# Editing a minibinder against Helicobacter pylori SSB

The target is the SSB domain of the single-stranded DNA-binding protein from Helicobacter pylori.

Target sequence: MFNKVIMVGRLTRNVELKYLPSGSAAATIGLATSRRFKKQDGTLGEEVCFIDARLFGRTAEIANQYLSKGSSVLIEGRLTYESWMDQTGKKNSRHTITADSLQFMD

Starting binder: GRFDEFFALLREAERLTDDPEFARLVRKMRRVARRFRRELRERVGGRRVEDLSPEDRDLYDFIQQQLDNAMAFWGRQLEEIKAQ

Modelled complex:
């Protein structure tokens, strides 16, 4: 089994930091990344991807201390499927990146 | 030192790649590394780690972690380029 995500993106909002029951830091960052490409008809296309990333421990604390909306980062981690039941009883799900490392890119 | 080693790594990656977007990322990373090296020189200089204030120690630790992450990642990218 192999699951690796590498992404350079910009934060779409400020860092959301919390502490788990264990006392460890956990943070969520919203990321936007885009690519430009040439369509078959010769015109330019642009594809934008929005995804949240989960950071833990020291990486979460560093992100909270040094990053803000608009910051550029490189994330290396894995793709994670999250699901839950909301207060209305509806199932919700999304994919996030669970980060193993984070590099500043600005 | 470690910064000089990293700059050499980035220079070779930029020279060998045929992907202009990858090369742009290498140049961006080089600018960031230059800033981190400058900040270390200004805030830490030649002082010993045990003599640093809490704020300067935090900056030192942060930059060391960033350099560790960067050397690991960009080193792997260079090896992938060489293998192709």
């Amino acid at each position: 089994m192999f699951n690796k995500v590498i992404m350079v993106g910009r934060l779409t909002r400020n860092v959301e930091l919390k502490y788990l029951p264990s006392g460890s830091a956990a943070a969520t960052i919203g990321l936007a990344t885009s690519r430009r490409f040439k369509k078959q008809d010769g015109t330019l296309g642009e594809e934008v991807c929005f995804i949240d990333a989960r950071l833990f421990g020291r990486t979460a604390e560093i992100a909270n201390q040094y990053l803000s909306k608009g910051s550029s980062v490189l994330i290396e981690g894995r793709l994670t499927y999250e699901s839950w039941m909301d207060q209305t009883g509806k199932k919700n799900s999304r994919h996030t990146i669970t980060a193993d490392s984070l590099q500043f890119m600005d | 030192g470690r910064f000089d080693e990293f700059f050499a790594l980035l220079r070779e990656a930029e020279r060998l790649t045929d992907d202009p977007e990858f090369a742009r990322l290498v140049r961006k990373m080089r600018r960031v590394a230059r800033r981190f090296r400058r900040e270390l020189r200004e805030r830490v200089g030649g002082r010993r780690v045990e003599d640093l204030s809490p704020e300067d120690r935090d900056l030192y630790d942060f930059i060391q972690q960033q350099l560790d992450n960067a050397m690991a990642f960009w080193g792997r990218q260079l090896e992938e380029i060489k293998a192709q």

Every structure and change in binding described here is a computed prediction, not a measurement.

## Step 1: K28S and W74F

Binder Lys28 hydrogen-bonds to the target's Ser72 and Met105 backbone, close to its like-charged Arg10, while binder Trp74 hydrogen-bonds to target Gln103. Substituting serine and phenylalanine is expected to reduce affinity, so the starting binder remains the current lead. Both new residues merely graze target Met105. The lost bonds may outweigh any relief from charge repulsion.

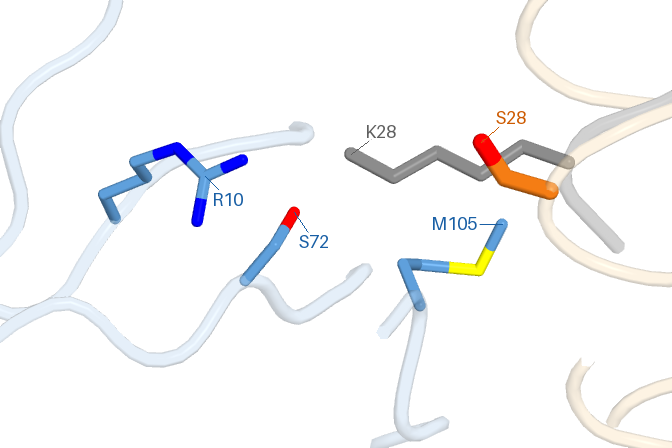
K28S with target Arg10, Ser72 and Met105, showing the old side chain in gray, the new in orange and target residues in blue. Each close-up shows one of several predicted models, with close polar atoms joined by dashes; some don't hold up in repeat predictions, and the text doesn't count them.

## Step 2: A70G and W74F

W74F now accompanies removal of the methyl group of binder Ala70, which brushes target Gln103. The pair is expected to reduce affinity and is dropped. The binder's Gly70 backbone hydrogen-bonds to target Gln103, perhaps without making up for the lost tryptophan bond.

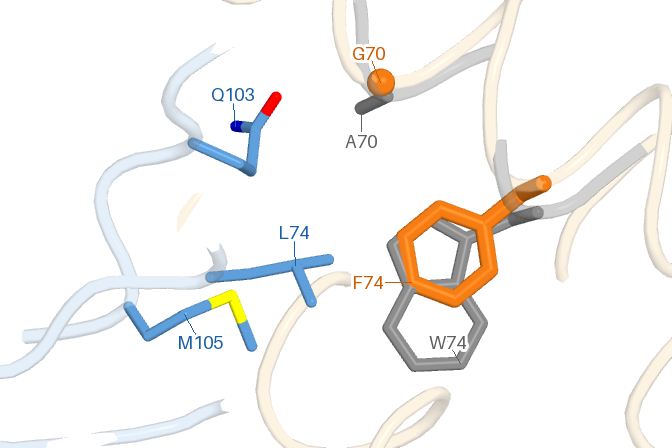
W74F and A70G with target Leu74, Gln103 and Met105.

## Step 3: L59F, F62M and W74F

Binder Leu59 scarcely reaches target Tyr66, while binder Phe62 rests against target Ile62, Tyr66 and Phe104. Editing both alongside W74F is expected to enhance affinity, and all three edits enter the current lead.

Binder Phe59 now packs against target Tyr66, the methionine keeps all three partners, and binder Phe74 has no stable contact. An added ring beside a flexible side chain may fit this hydrophobic patch better, though no single edit can be credited.

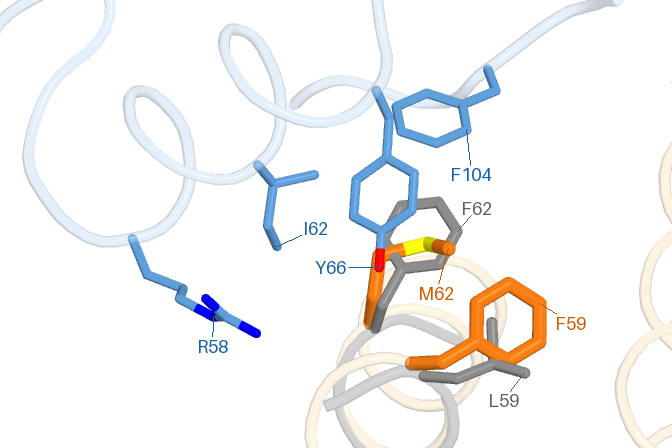
F62M and L59F with target Arg58, Ile62, Tyr66 and Phe104.

## Step 4: R30K

Binder Arg30, which has no lasting target contact, becomes lysine. Affinity is expected to stay about the same, and arginine is retained. Lysine also stays clear of the target and preserves the charge, which probably explains the tolerance.

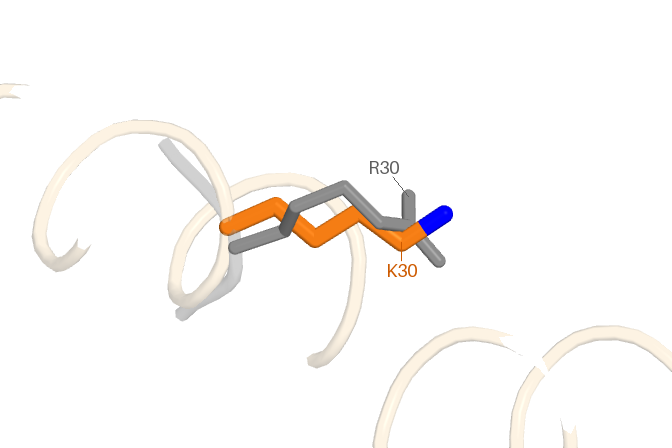
R30K, with no target residue near enough to draw.

## Step 5: D61E and Q65F

Binder Asp61 lightly touches target Arg58, and binder Gln65 skims target Arg58, Thr59 and Ile62. Enlarging them to glutamate and phenylalanine is expected to reduce affinity, so neither is kept. The glutamate gains a backbone-mediated hydrogen bond with target Arg58, and the ring lies against target Arg58 and Ile62. These added contacts do not explain the decline.

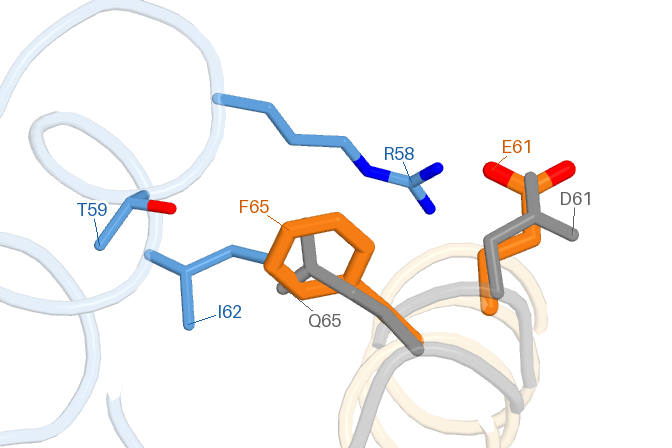
Q65F and D61E with target Arg58, Thr59 and Ile62.

## Step 6: Q65W and A70Q

The loosely engaged binder Gln65 becomes tryptophan, and binder Ala70, beside target Gln103, becomes glutamine. This is expected to reduce affinity slightly, and the current lead stands. Tryptophan covers target Arg58, Thr59 and Ile62, and the new glutamine meets target Gln103. However, binder Asn69 loses its packing against target Ser101 and Gln103, suggesting that added bulk displaces existing contacts.

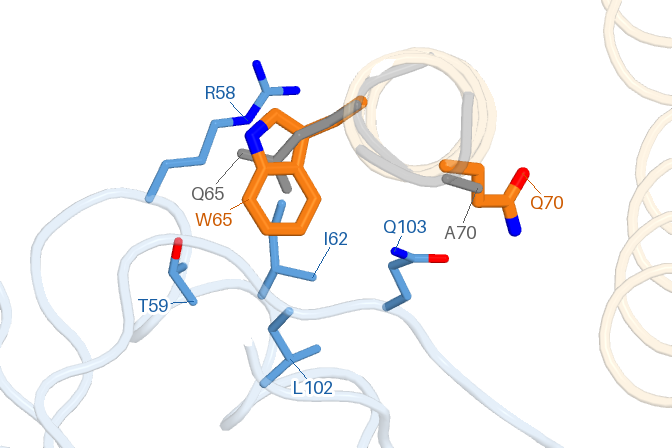
Q65W and A70Q with target Arg58, Thr59, Ile62, Leu102 and Gln103.

## Step 7: L25K and F59K

Lysines replace binder Leu25 and Phe59, which lie against target Met105 and Tyr66, respectively. Little change in affinity is expected, and the edits are set aside. Both contacts survive, and binder Lys25 also reaches target Val8. Lysine's long hydrocarbon stem can plausibly stand in for a hydrophobic side chain here.

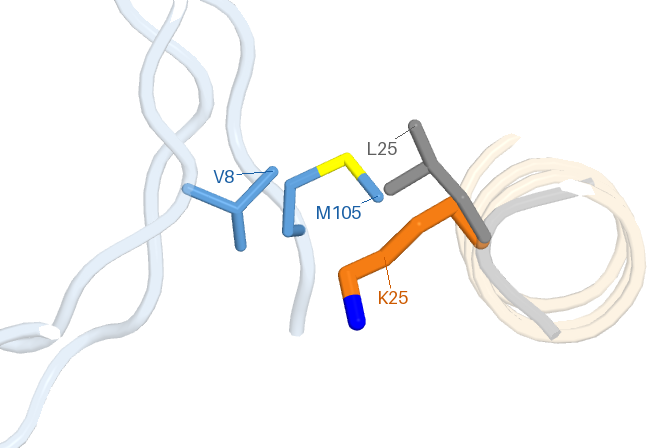
L25K with target Val8 and Met105.

## Step 8: A70G

Binder Ala70, in marginal contact with target Gln103, becomes glycine with no accompanying edit. The change is expected to enhance affinity and joins the current lead.

Binder Gly70 and Gln66 both gain backbone-mediated hydrogen bonds with target Gln103, so removing the methyl may let the helix settle closer. The same edit was part of the unfavorable pair in step 2, which shows how little a combination can reveal about one member.

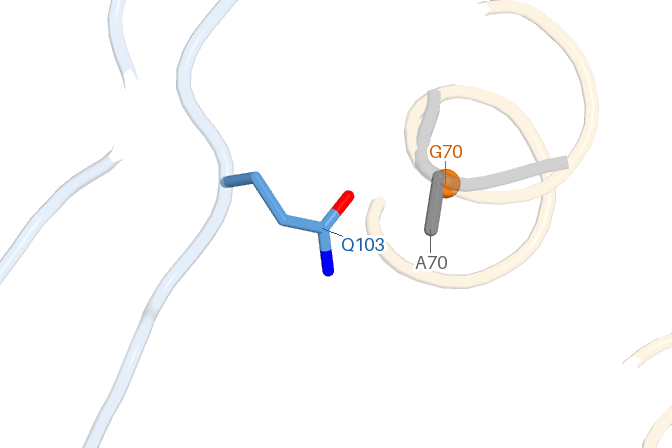
A70G with target Gln103.

## Step 9: M29L, M62F and G70A

Binder Met29, which contacts target Gln103 and Met105, becomes leucine. Binder Met62 on the hydrophobic patch and Gly70 beside target Gln103 revert to their starting identities. Together these edits are expected to reduce affinity sharply and are rejected.

Leucine retains only target Met105, and alanine loses the backbone bond. Phenylalanine keeps the patch contacts, but binder Phe59 loses its packing against target Tyr66. Several losses probably add up.

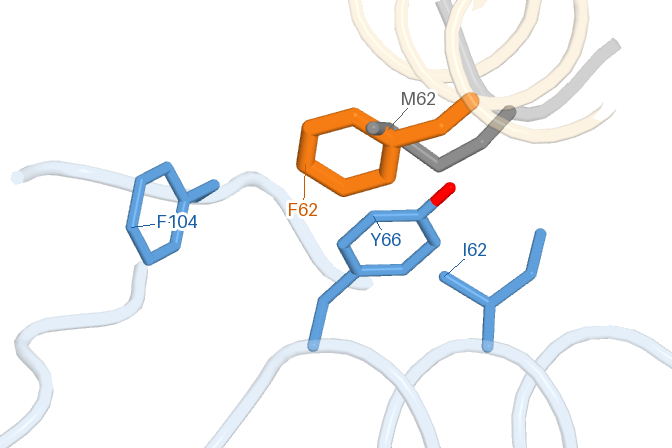
M62F with target Ile62, Tyr66 and Phe104.

## Step 10: F36M, N69S and F73I

Binder Phe36 contacts target Phe104, binder Asn69 engages target Ser101 and Leu102, and binder Phe73 covers target Ile6 and Leu74. Shrinking all three is expected to reduce affinity, leaving the current lead unchanged. Serine preserves the hydrogen bond to the target's Leu102 backbone, but methionine loses target Phe104, and isoleucine trades target Ile6 for Glu76 and Ser101. Poorer hydrophobic coverage is a likely cause.

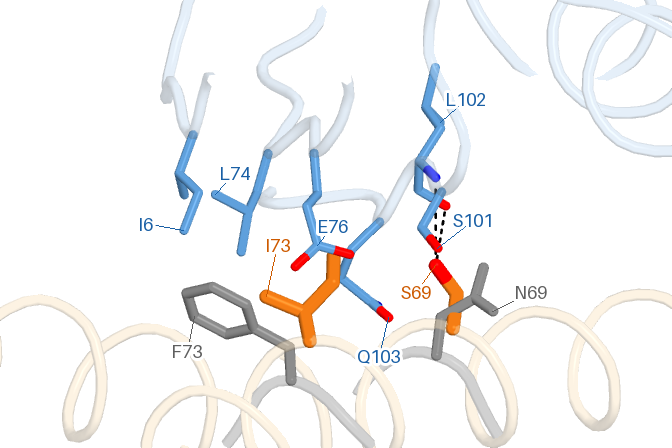
F73I and N69S with target Ile6, Leu74, Glu76, Ser101, Leu102 and Gln103.

## Step 11: D58Q, Q65W and N69Y

Binder Asp58 forms a salt bridge with target Arg58, binder Gln65 contacts target Ile62, and binder Asn69 bonds to the target's Leu102 backbone. Their replacement is expected to reduce affinity and is not carried forward.

The new glutamine and tyrosine hydrogen-bond to target Gln65 and Thr59, respectively, and tryptophan leans on target Arg58 and Ile62. These gains may not repay the lost salt bridge and backbone bond.

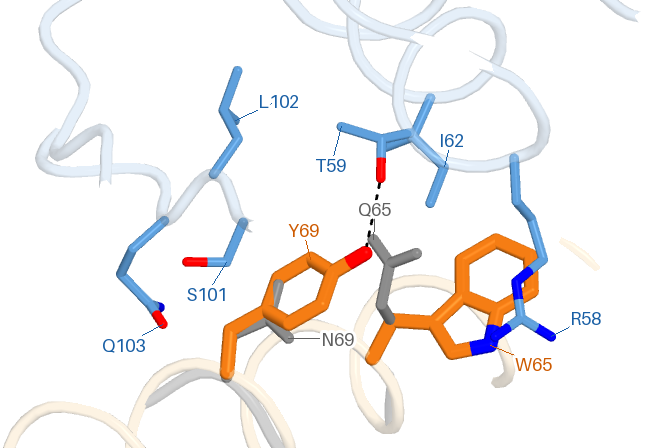
N69Y and Q65W with target Arg58, Thr59, Ile62, Ser101, Leu102 and Gln103.

## Step 12: M29K, F59L and M62F

Lysine replaces binder Met29 against target Gln103 and Met105, while binder Phe59 and Met62, both touching target Tyr66, revert. Affinity is expected to hold roughly steady, so the current lead stays. Lysine adds hydrogen bonds to the target's Gln103 and Phe104 backbone, but leucine hardly reaches target Tyr66, and binder Gln66 loses hydrogen bonds. Gains and losses may cancel.

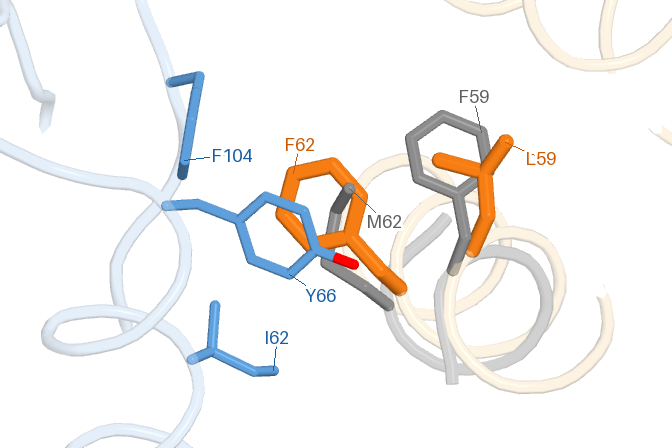
M62F and F59L with target Ile62, Tyr66 and Phe104.

## Step 13: L25I and M29K

M29K is now paired with isoleucine in place of binder Leu25, which touches target Val8 and Met105. The combination is expected to enhance affinity and becomes the current lead.

Isoleucine keeps only target Val8. Lysine again bonds to the target's Gln103 and Phe104 backbone while lying along its Met105. This mix of packing and polar bonding may outweigh the bonds that binder Gln66 and Gly70 lose to target Gln103, although neither edit is tested alone.

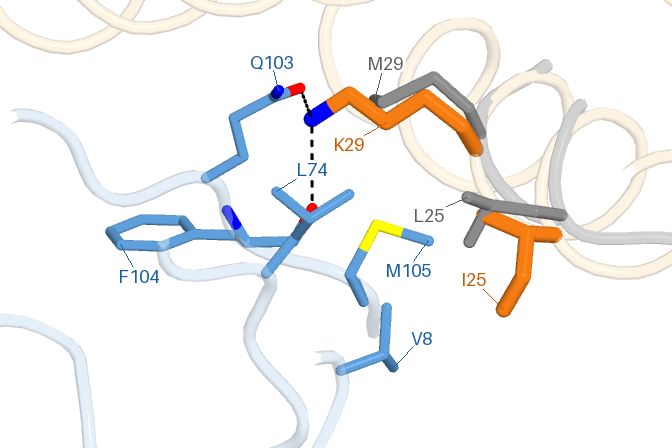
M29K and L25I with target Val8, Leu74, Gln103, Phe104 and Met105.

## Step 14: D58K and Q66Y

Binder Asp58 pairs with target Arg58 and hydrogen-bonds to target Gln65 and Tyr66. Binder Gln66 bonds to the target backbone at Leu102 and Phe104. Introducing lysine and tyrosine is expected to reduce affinity greatly, and both are discarded.

Lysine finds no stable partner, and tyrosine keeps only packing against target Phe104. Charge reversal beside an arginine and loss of an amide suited to a strand's backbone could both contribute.

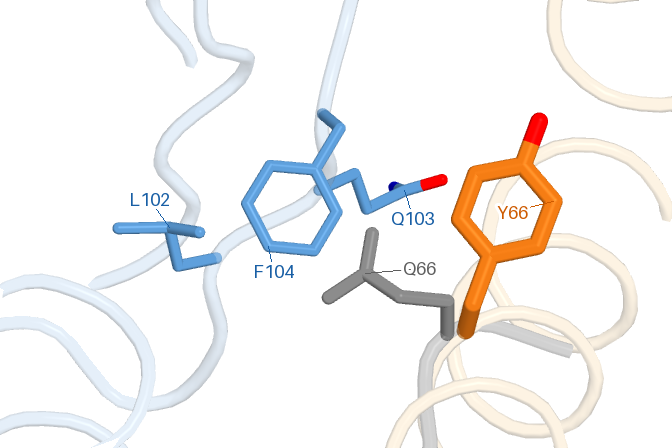
Q66Y with target Leu102, Gln103 and Phe104.

## Step 15: Q66L and G70L

Leucines replace binder Gln66, bonded to the target backbone, and binder Gly70, which grazes target Gln103. This is expected to reduce affinity severely, so the current lead is retained. The binder cannot be placed reliably, leaving its contacts unknown. Lost hydrogen bonding and crowding are possible causes.

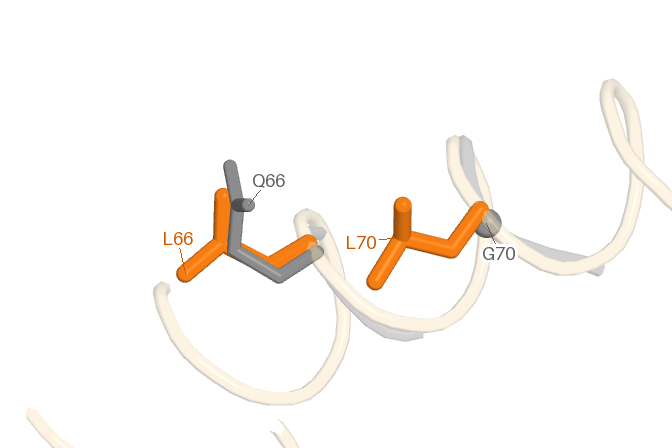
Q66L and G70L, with the old binder overlaid on the new pose and no target residue near enough to draw.

## Step 16: M62W

Binder Met62, nestled against target Ile62, Tyr66 and Phe104, becomes tryptophan. This edit alone is expected to reduce affinity greatly and is rejected. Tryptophan misses target Ile62, binder Phe36 loses target Phe104, and binder Gln66 loses its bond to target Leu102. The large ring system appears to disturb its neighbors.

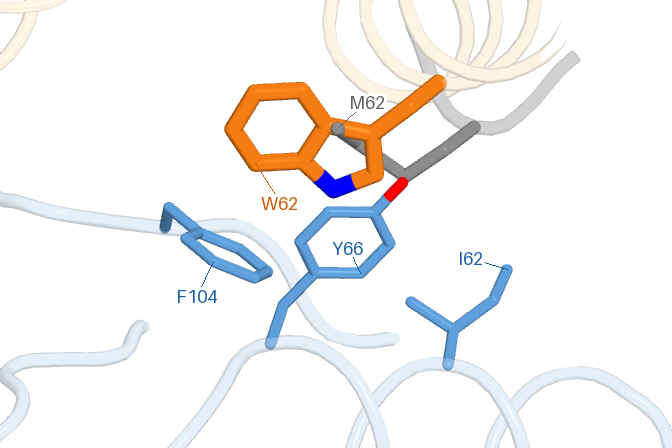
M62W with target Ile62, Tyr66 and Phe104.

## Step 17: M62L

On the same patch, leucine replaces binder Met62. It is expected to reduce affinity slightly, so methionine stays. Leucine reaches the same partners, though binder Arg35 loses its bond to the target's Asp106 backbone. A branched side chain may conform a little less well.

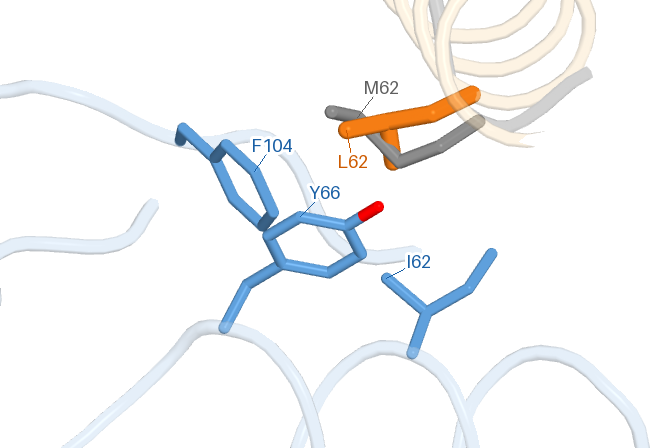
M62L with target Ile62, Tyr66 and Phe104.

## Step 18: N69Q and F74Y

Binder Asn69 contacts target Ser101, Leu102 and Gln103, while binder Phe74 brushes target Leu74 and Gln103. Extending both is expected to reduce affinity, and neither edit is adopted. Glutamine keeps the backbone bond, and tyrosine remains peripheral. However, binder positions 69 and 29 lose packing and a hydrogen bond, respectively, with target Gln103, which may explain the decline.

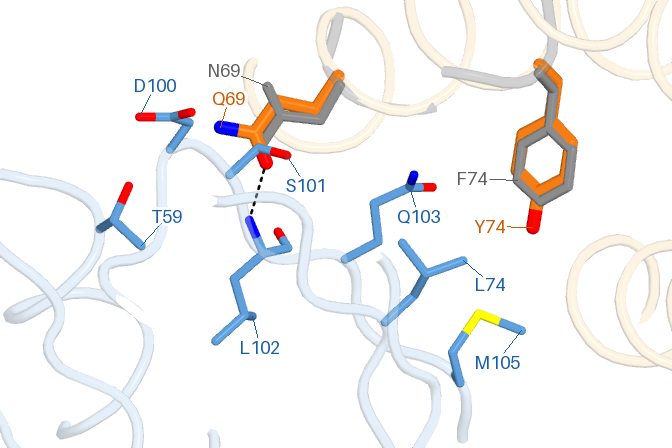
N69Q and F74Y with target Thr59, Leu74, Asp100, Ser101, Leu102, Gln103 and Met105.

## The resulting design

The best design comes from step 13 and carries L25I, M29K, L59F, F62M, A70G and W74F. Together these edits are expected to enhance affinity greatly over the start, and the interface is predicted with confidence.

Final sequence: GRFDEFFALLREAERLTDDPEFARIVRKKRRVARRFRRELRERVGGRRVEDLSPEDRDFYDMIQQQLDNGMAFFGRQLEEIKAQ

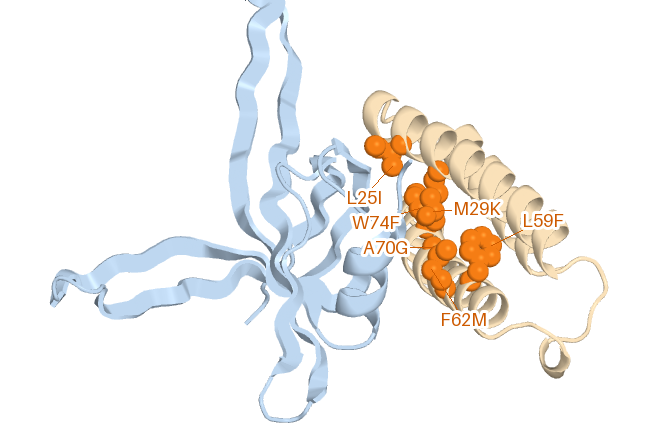
The final complex, with the target pale blue, the binder pale orange and side chains that differ from the start as orange spheres.

## What this target wants

The predictions favor polar side chains that bond to the target backbone from Leu102 to Phe104, as binder Lys29, Gln66 and Asn69 do, with a compact glycine nearby at binder position 70.

Hydrophobic packing surrounds these bonds. Flexible methionine is preferred at binder position 62, while binder Phe36, Phe59 and Phe73 meet target Phe104, Tyr66 and the Ile6/Leu74 pair, respectively. The favored design also keeps binder Asp58 opposite target Arg58 and binder Lys28 bonded to target Ser72.

The predictions argue against tryptophan at binder position 62. On the less direct evidence of combined edits, they also disfavor aromatics at binder position 65, replacement of binder Gln66 or Asn69, bulk at position 70 and loss of the negative charge at position 58.